The target was the osmotically inducible protein OsmC from Chloroflexota. Its site was a largely helical surface, with an adjoining loop, where charged side chains lay among nonpolar ones. The binder was an antibody Fv. The structures and binding effects described here may be plausible, but all were computed and none measured.

Target sequence: MHAPADANGGTPMDYLLAGVAGCTAIDVIGILQKKRQNVVGLEVQIHGTQAETAPNVFTKAHITYIVRGENISPAAVEQAIELSETKYCSASIMFQRSGTQVTTEYRIEETAPAGAAL

Starting Fv: VH: EVQLVESGGGLVQPGGSLKLSCAASGFNISDDFMNWVRQAPGKGLEWVARIFSFRGIIDTYYADSVKDRFTISRDDSKNTAYLQMNNLKTEDTAVYYCAREPFASPPSGFYWGQGTLVTVSS VL: QTVVTQEPSLTVSPGGTVTLTCGSSTGAVTDAHDVNWVQQKPGQAPRGLIGSTSHRLSGTPARFSGSLLGGKAALTLSGVQPEDEAEYYCLLEVKLLLVFGGGTKLTVL

Computed backbone of the complex, before any changes:
Amino acid sequence: MHAPADANGGTPMDYLLAGVAGCTAIDVIGILQKKRQNVVGLEVQIHGTQAETAPNVFTKAHITYIVRGENISPAAVEQAIELSETKYCSASIMFQRSGTQVTTEYRIEETAPAGAAL
Amino acid sequence: EVQLVESGGGLVQPGGSLKLSCAASGFNISDDFMNWVRQAPGKGLEWVARIFSFRGIIDTYYADSVKDRFTISRDDSKNTAYLQMNNLKTEDTAVYYCAREPFASPPSGFYWGQGTLVTVSS
Amino acid sequence: QTVVTQEPSLTVSPGGTVTLTCGSSTGAVTDAHDVNWVQQKPGQAPRGLIGSTSHRLSGTPARFSGSLLGGKAALTLSGVQPEDEAEYYCLLEVKLLLVFGGGTKLTVL
Repeated sequence: MHAPADANGGTPMDYLLAGVAGCTAIDVIGILQKKRQNVVGLEVQIHGTQAETAPNVFTKAHITYIVRGENISPAAVEQAIELSETKYCSASIMFQRSGTQVTTEYRIEETAPAGAAL
Repeated sequence: EVQLVESGGGLVQPGGSLKLSCAASGFNISDDFMNWVRQAPGKGLEWVARIFSFRGIIDTYYADSVKDRFTISRDDSKNTAYLQMNNLKTEDTAVYYCAREPFASPPSGFYWGQGTLVTVSS
Repeated sequence: QTVVTQEPSLTVSPGGTVTLTCGSSTGAVTDAHDVNWVQQKPGQAPRGLIGSTSHRLSGTPARFSGSLLGGKAALTLSGVQPEDEAEYYCLLEVKLLLVFGGGTKLTVL
């Protein structure tokens, strides 16, 4: 799992965000597989907002899930994200318990089945 | 051949305890969801509890009717799931089935044992 | 919380076609509910028939088919046989919790 901000690599705070993204990606993939969703890819983007004063802790984190697959159910994706954020993702729950406001959104990118006519 | 054999049922007074066992063969119970489902005399099926591994963590879920009284567990070295039932009530009288539910792989579905009877009465 | 509703009973003639339905109190039934259908004959343990809405388990006769229809799950039997007389339960998954329907008693006359 990788979440660098630019070509110059990340700061230590960026690696904390990458940890959250990796944790929830594993949860969401596993839950979507249990729900028999035909997922071919998952991208997780995360953006953190830090306090303006030292020690500049995270105050917000926004997670965007991009689910790629065939006939993906939005309800299944929403359930997977909810279970990850409230139950399974230790990293995100650590952020939430520390006072960081974590928000989520998703989009589904449908892929054409092999052999679909064009 | 996949088999599930329940045991540990019997007669118990209200407030008592029992521990049910489900011995599995033909698959590793650590790979799948394992469920307990009960059926009171003349009634339908009621899901009771499930146990599974996710990301190296064993997790459990319970129906509201048994939460805080029942504990599902498993011993992977014995390939056996358990249901510890405490503070039993007369409405807990039922045949208790163990059910395997394959995780993340086709075919999906529920595979059932033969059941063990629990009777809670004075 | 979630209540799963099935027809209490249905009757069909041998060779006929019947559809059993399974609805949720919280909205439309979708593939996210991972619908299962279970058959139980008197005095016997339950037997799984269908998983993941439409996937026949090994040993399920081809006359059984599962689908989503009009916001409900559906189990359709085509060419019903006398041995299909049984009780049929649907089972939904919501946030890793499971909920059975009340069951449909199918009578073959």

Binder residues carry the prefix H: (heavy) or L: (light), and target residues have none. Numbering runs sequentially along each chain.

At the start, H:Phe54 lay against Asp27, Gly30, Ile31 and Tyr88, while H:Arg55 paired with Asp27, H:Asp59 with Lys87 and L:Lys95 with Glu82. Acidic and aromatic binder residues surrounded Lys34. Each variant was made from, and compared with, the best design so far, called the reference.

## Variant 1: H:Pro107 and H:Gly109

In CDR-H3, H:Pro107 to Val was combined with H:Gly109 to Tyr. The proline had grazed Arg36, and the glycine had no lasting contact. Computed binding went up, and both substitutions were kept.

Neither new side chain gained a contact, but H:Glu101 formed a salt bridge with Arg36 and L:Lys95 a backbone hydrogen bond to Gln79, while L:Leu96 left Tyr88. The benefit was probably indirect and could not be assigned to either substitution.

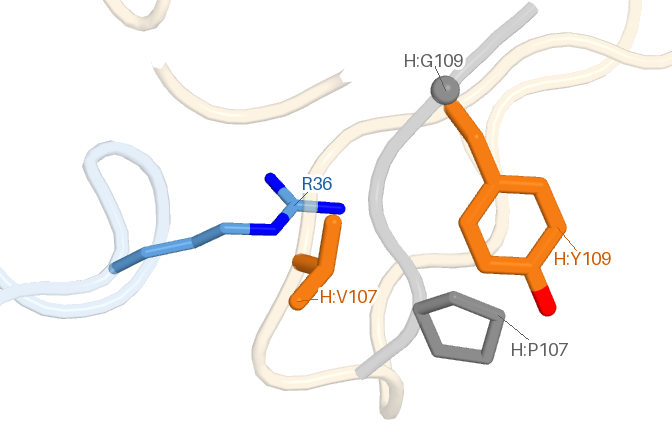
H:Pro107 to Val and H:Gly109 to Tyr near Arg36, with the old binder overlaid on the new pose, old side chains gray, new ones orange and target residues blue. Here and below, any dashes link polar atoms that lie close in one sampled model; only those that persist from model to model count as bonds in the text.

## Variant 2: L:Glu93

L:Glu93 to Ser replaced a CDR-L3 carboxylate that had paired with Lys35. The variant was predicted to bind more tightly and became the reference.

The pose shifted, and the serine hydrogen-bonded to Gln79. Several heavy-chain contacts with Lys34 gave way to new packing against Lys35, Lys87 and Tyr88. A small, neutral side chain may have allowed a fit worth more than the lost salt bridge.

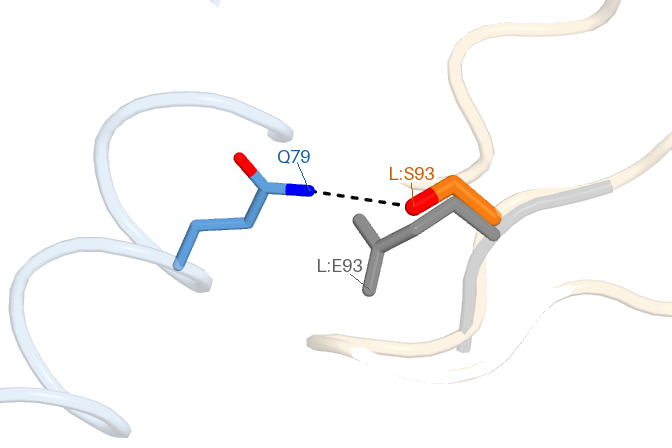
L:Glu93 to Ser beside Gln79, with the old binder overlaid on the new pose.

## Variant 3: L:Ala32

L:Ala32 to Gly removed a CDR-L1 methyl group that had rested on Pro74. Predicted affinity decreased, so alanine stayed.

Glycine only skimmed Pro74, Ala75 and Glu78, and Lys87 lost its salt bridge to H:Asp59 while gaining contact with H:Tyr61. Reduced packing and a more flexible loop were plausible costs.

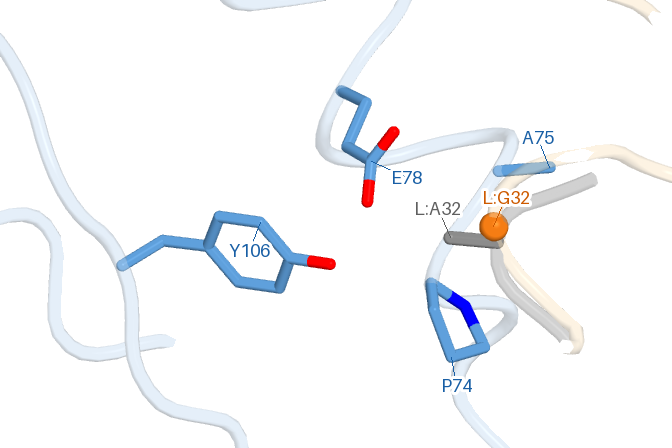
L:Ala32 to Gly among Pro74, Ala75, Glu78 and Tyr106.

## Variant 4: H:Ala104

H:Ala104 to Asp changed a CDR-H3 residue lying against Arg36. This variant scored above the reference and replaced it.

Aspartate preserved the packing and added a salt bridge to Arg36. With no other contacts changing, charge complementarity was the likely explanation.

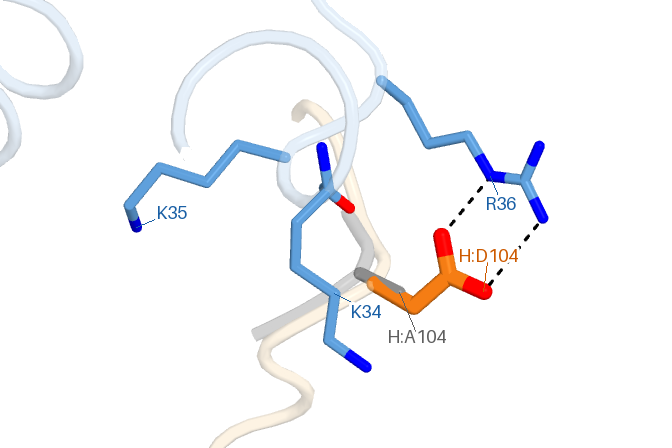
H:Ala104 to Asp with Lys34, Lys35 and Arg36.

## Variant 5: H:Ser53 and H:Asp104

H:Ser53 to Met, at a CDR-H2 position without a stable contact, accompanied H:Asp104 to Tyr, at the partner of Arg36. Computed binding went down sharply, and neither was retained.

No reliable pose emerged, so new contacts could not be read. Tyrosine could not supply the negative charge, but the methionine may also have contributed.

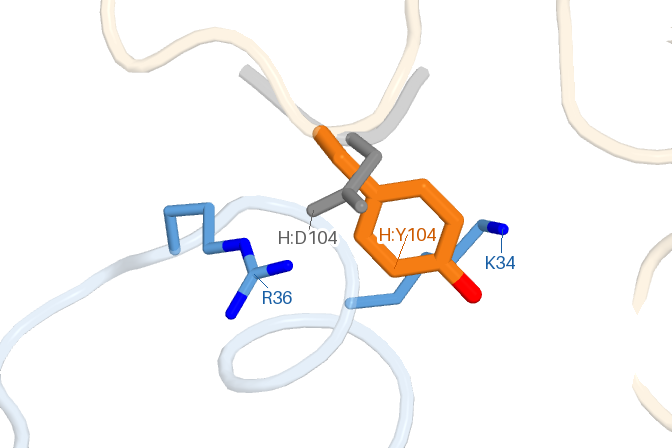
H:Asp104 to Tyr near Lys34 and Arg36, with the variant overlaid on the reference pose.

## Variant 6: L:Leu57

L:Leu57 to Phe enlarged a CDR-L2 residue that did not consistently reach the target. The result was a poorer predicted binder and was set aside.

Phenylalanine also stayed clear of the target, although the hydrogen bond from L:Ser93 to Gln79 disappeared. The contacts did not explain how the effect arose.

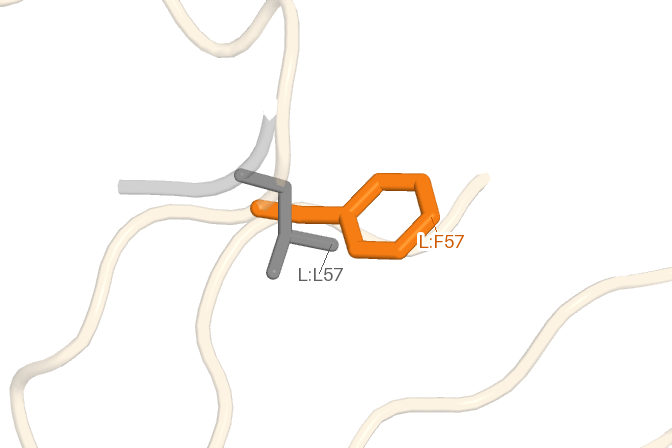
L:Leu57 to Phe, with no target residue near enough to draw.

## Variant 7: H:Ser105

H:Ser105 to Asp put a negative charge where CDR-H3 had brushed Lys34, Lys35 and Arg36. The variant was predicted to bind more weakly, and serine remained.

Aspartate formed no salt bridge and merely grazed Lys35. H:Phe103 reached Ile31, but H:Pro106 left Arg36, and the light chain's hydrogen bonds to Gln79 were lost. Nearby positive charge was apparently not enough without suitable geometry.

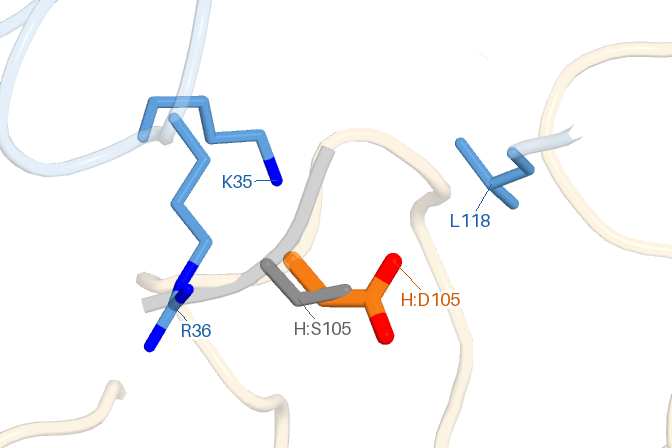
H:Ser105 to Asp with Lys35, Arg36 and Leu118.

## Variant 8: H:Asp59

H:Asp59 to Tyr replaced a CDR-H2 residue that had packed and paired with Lys87 and hydrogen-bonded to Tyr88. Predicted affinity decreased, leaving the reference unchanged.

Tyrosine lay against Leu83 and Lys87 and hydrogen-bonded to the Leu83 backbone. Neighboring residues gained contacts, but H:Arg55 lost its bonds to Ile26 and Asp27, and L:Ser93 its bond to Gln79. The added packing seemingly did not repay the disrupted polar network.

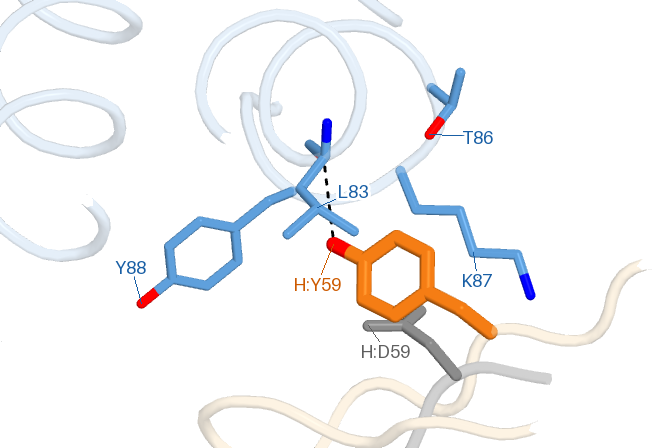
H:Asp59 to Tyr among Leu83, Thr86, Lys87 and Tyr88.

## Variant 9: H:Arg50 and H:Ser53

H:Arg50 to Leu and H:Ser53 to Trp were made together in CDR-H2. The arginine had just reached Gln79, and the serine had no regular partner. The pair scored below the reference and was dropped.

Neither new residue engaged the target. H:Asp31 gained a salt bridge to Lys34, while L:Lys95 lost its bonds to Gln79 and Glu82. Those losses may have mattered, but either substitution could have caused them.

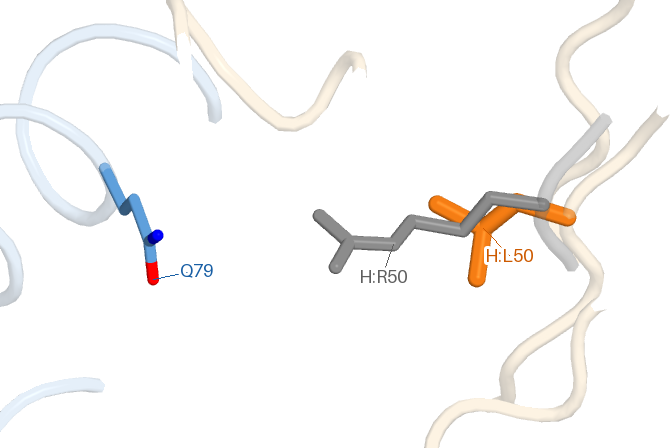
H:Arg50 to Leu near Gln79.

## Variant 10: H:Ser105 and L:Asp31

H:Ser105 to Asn, at the fringe of Lys34, Lys35 and Arg36, came with L:Asp31 to Leu, at a position resting on Pro74. Computed binding went down, and neither was carried forward.

Asparagine touched Lys35 and Arg36 lightly, and leucine still met Pro74. Elsewhere, H:Phe52 left Leu83 and the Gln79 hydrogen bonds vanished, suggesting an indirect cost from one or both changes.

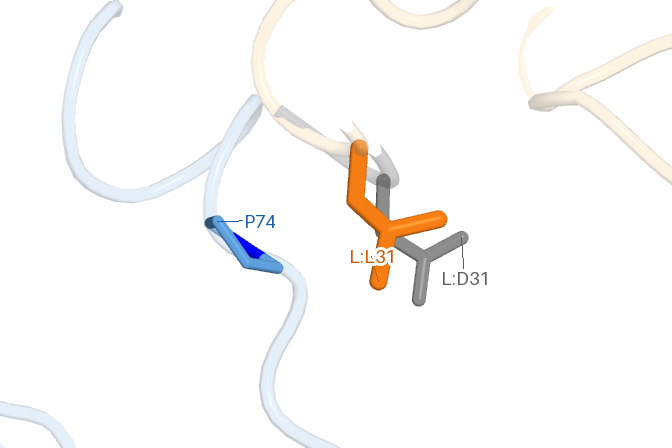
L:Asp31 to Leu beside Pro74.

## Variant 11: H:Asp104

H:Asp104 to Leu exchanged the charged partner of Arg36 for a nonpolar side chain of similar shape. This was a far poorer predicted binder, so aspartate stayed.

Leucine settled against Lys34 instead. Despite new heavy-chain contacts with Gln79 and Tyr88, the light chain lost its bonds to Gln79 and Glu82. Together with the alanine comparison, this pointed to the value of a carboxylate here.

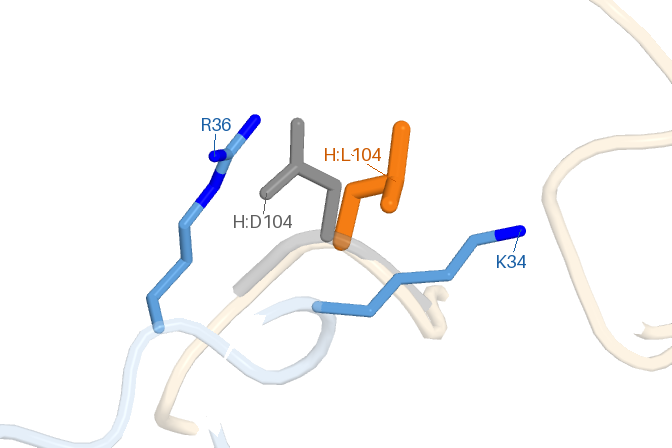
H:Asp104 to Leu with Lys34 and Arg36.

## Variant 12: L:Ala32

L:Ala32 to Asp introduced a charge where a methyl group had met Pro74. Predicted affinity decreased greatly, and the substitution was discarded.

Aspartate hydrogen-bonded to Tyr106 but sat close to Glu78. The Gln79 hydrogen bonds and the contact of H:Pro106 with Arg36 were lost. Repulsion between carboxylates probably made this change costlier than glycine.

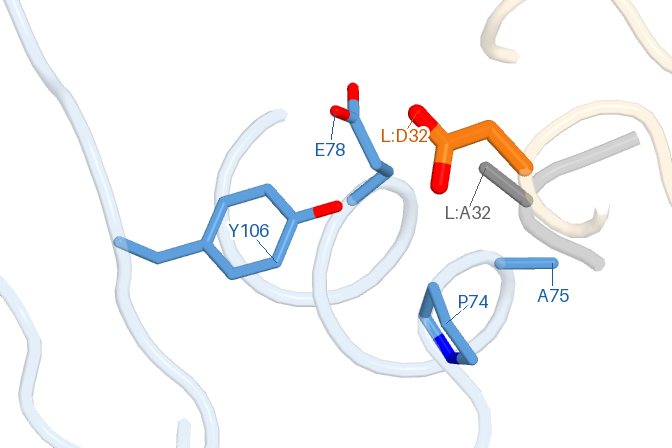
L:Ala32 to Asp among Pro74, Ala75, Glu78 and Tyr106.

## Variant 13: H:Asp31 and L:Leu96

H:Asp31 to Glu lengthened a residue that had grazed Lys34, while L:Leu96 to Trp enlarged one nestled against Gln79, Glu82 and Leu83. The variant was predicted to bind much more weakly and was not kept.

In a shifted pose, glutamate had no stable contact and tryptophan lay on Lys35 and Leu83. Arg36 paired with L:Asp34 in place of H:Asp104, and H:Phe52 and H:Phe103 lost packing. The bulky indole may have forced the move, although it was not tested alone.

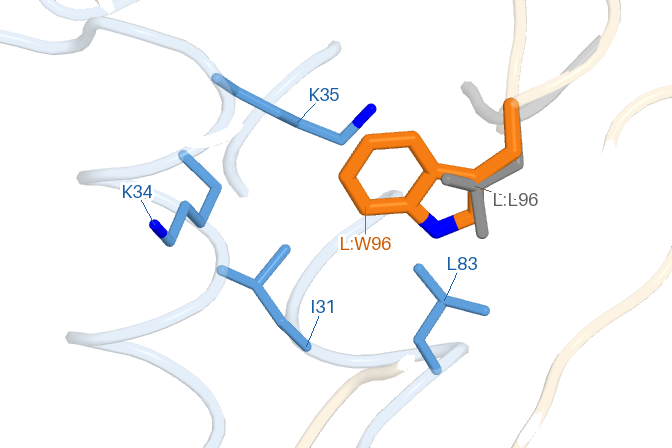
L:Leu96 to Trp among Ile31, Lys34, Lys35 and Leu83, with the old binder overlaid on the new pose.

## Variant 14: H:Ser105

H:Ser105 to Thr added a methyl group to the residue skimming Lys34, Lys35 and Arg36. It scored below the reference, which stood.

Threonine kept those light contacts and H:Phe33 reached Gln79, but the Gln79 hydrogen bonds and the contact of H:Phe52 with Leu83 disappeared. Every replacement tried here was larger than serine, so the loop may have had little room to spare.

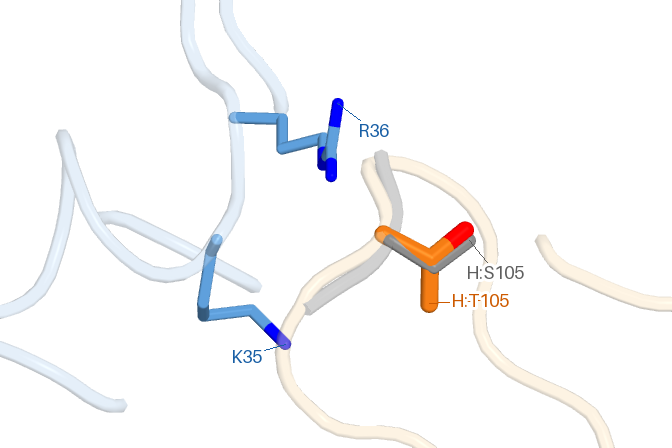
H:Ser105 to Thr near Lys35 and Arg36.

## Variant 15: L:Asp34

L:Asp34 to Ser shortened a CDR-L1 side chain that had leaned on Ala75. Computed binding went down, and aspartate was retained.

Serine scarcely reached Ala75, and no other contacts changed. Looser packing was a likely cause, though the lost charge may also have counted.

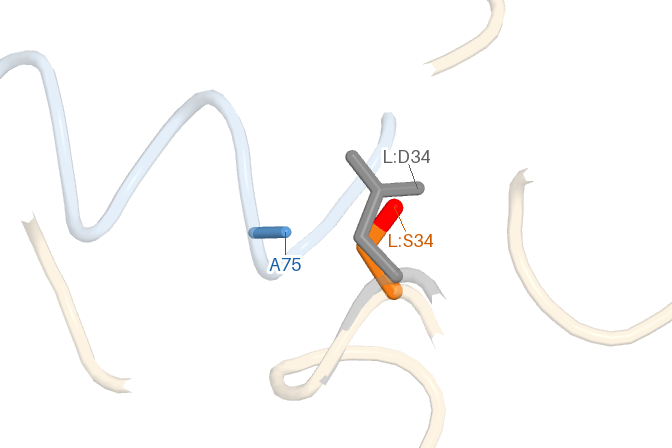
L:Asp34 to Ser beside Ala75.

## What the predictions favored

The best design was variant 4, carrying H:Ala104 to Asp, H:Pro107 to Val, H:Gly109 to Tyr and L:Glu93 to Ser. It was a far better predicted binder than the start, with an interface modelled at moderate confidence.

Final Fv: VH: EVQLVESGGGLVQPGGSLKLSCAASGFNISDDFMNWVRQAPGKGLEWVARIFSFRGIIDTYYADSVKDRFTISRDDSKNTAYLQMNNLKTEDTAVYYCAREPFDSPVSYFYWGQGTLVTVSS VL: QTVVTQEPSLTVSPGGTVTLTCGSSTGAVTDAHDVNWVQQKPGQAPRGLIGSTSHRLSGTPARFSGSLLGGKAALTLSGVQPEDEAEYYCLLSVKLLLVFGGGTKLTVL

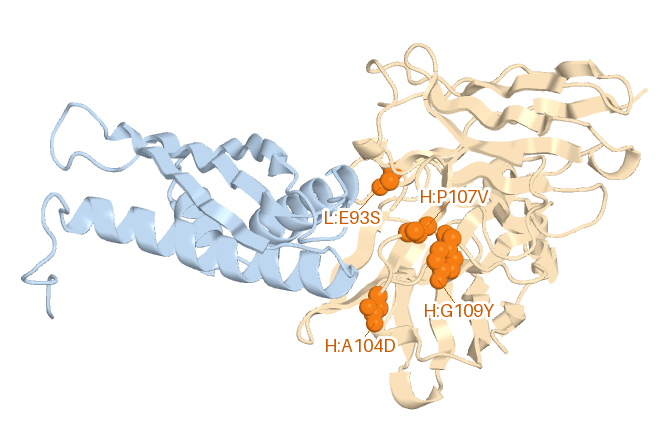
The final complex, with the target pale blue, the binder pale orange and the substituted side chains as orange spheres.

The predictions favored charges with a definite partner: carboxylates at H:104 for Arg36 and at H:59 for Lys87. H:Arg55 and L:Lys95 answered Asp27 and Glu82, while H:Phe52, H:Phe54, H:Ile57 and H:Phe103 packed across Ile31, Lys34, Lys35, Leu83 and Tyr88, although these positions were never varied. Compact side chains were preferred elsewhere: serine at L:93 for Gln79, alanine at L:32 for Pro74, and serine at H:105. Aspartate at L:34 maintained contact with Ala75, and leucine at L:96 fitted against Gln79, Glu82 and Leu83.

The predictions argued against an acid next to Glu78, trading the carboxylates at H:59 or H:104 for hydrophobic bulk, trimming the side chains on Pro74 and Ala75, and, less certainly, enlarging L:96.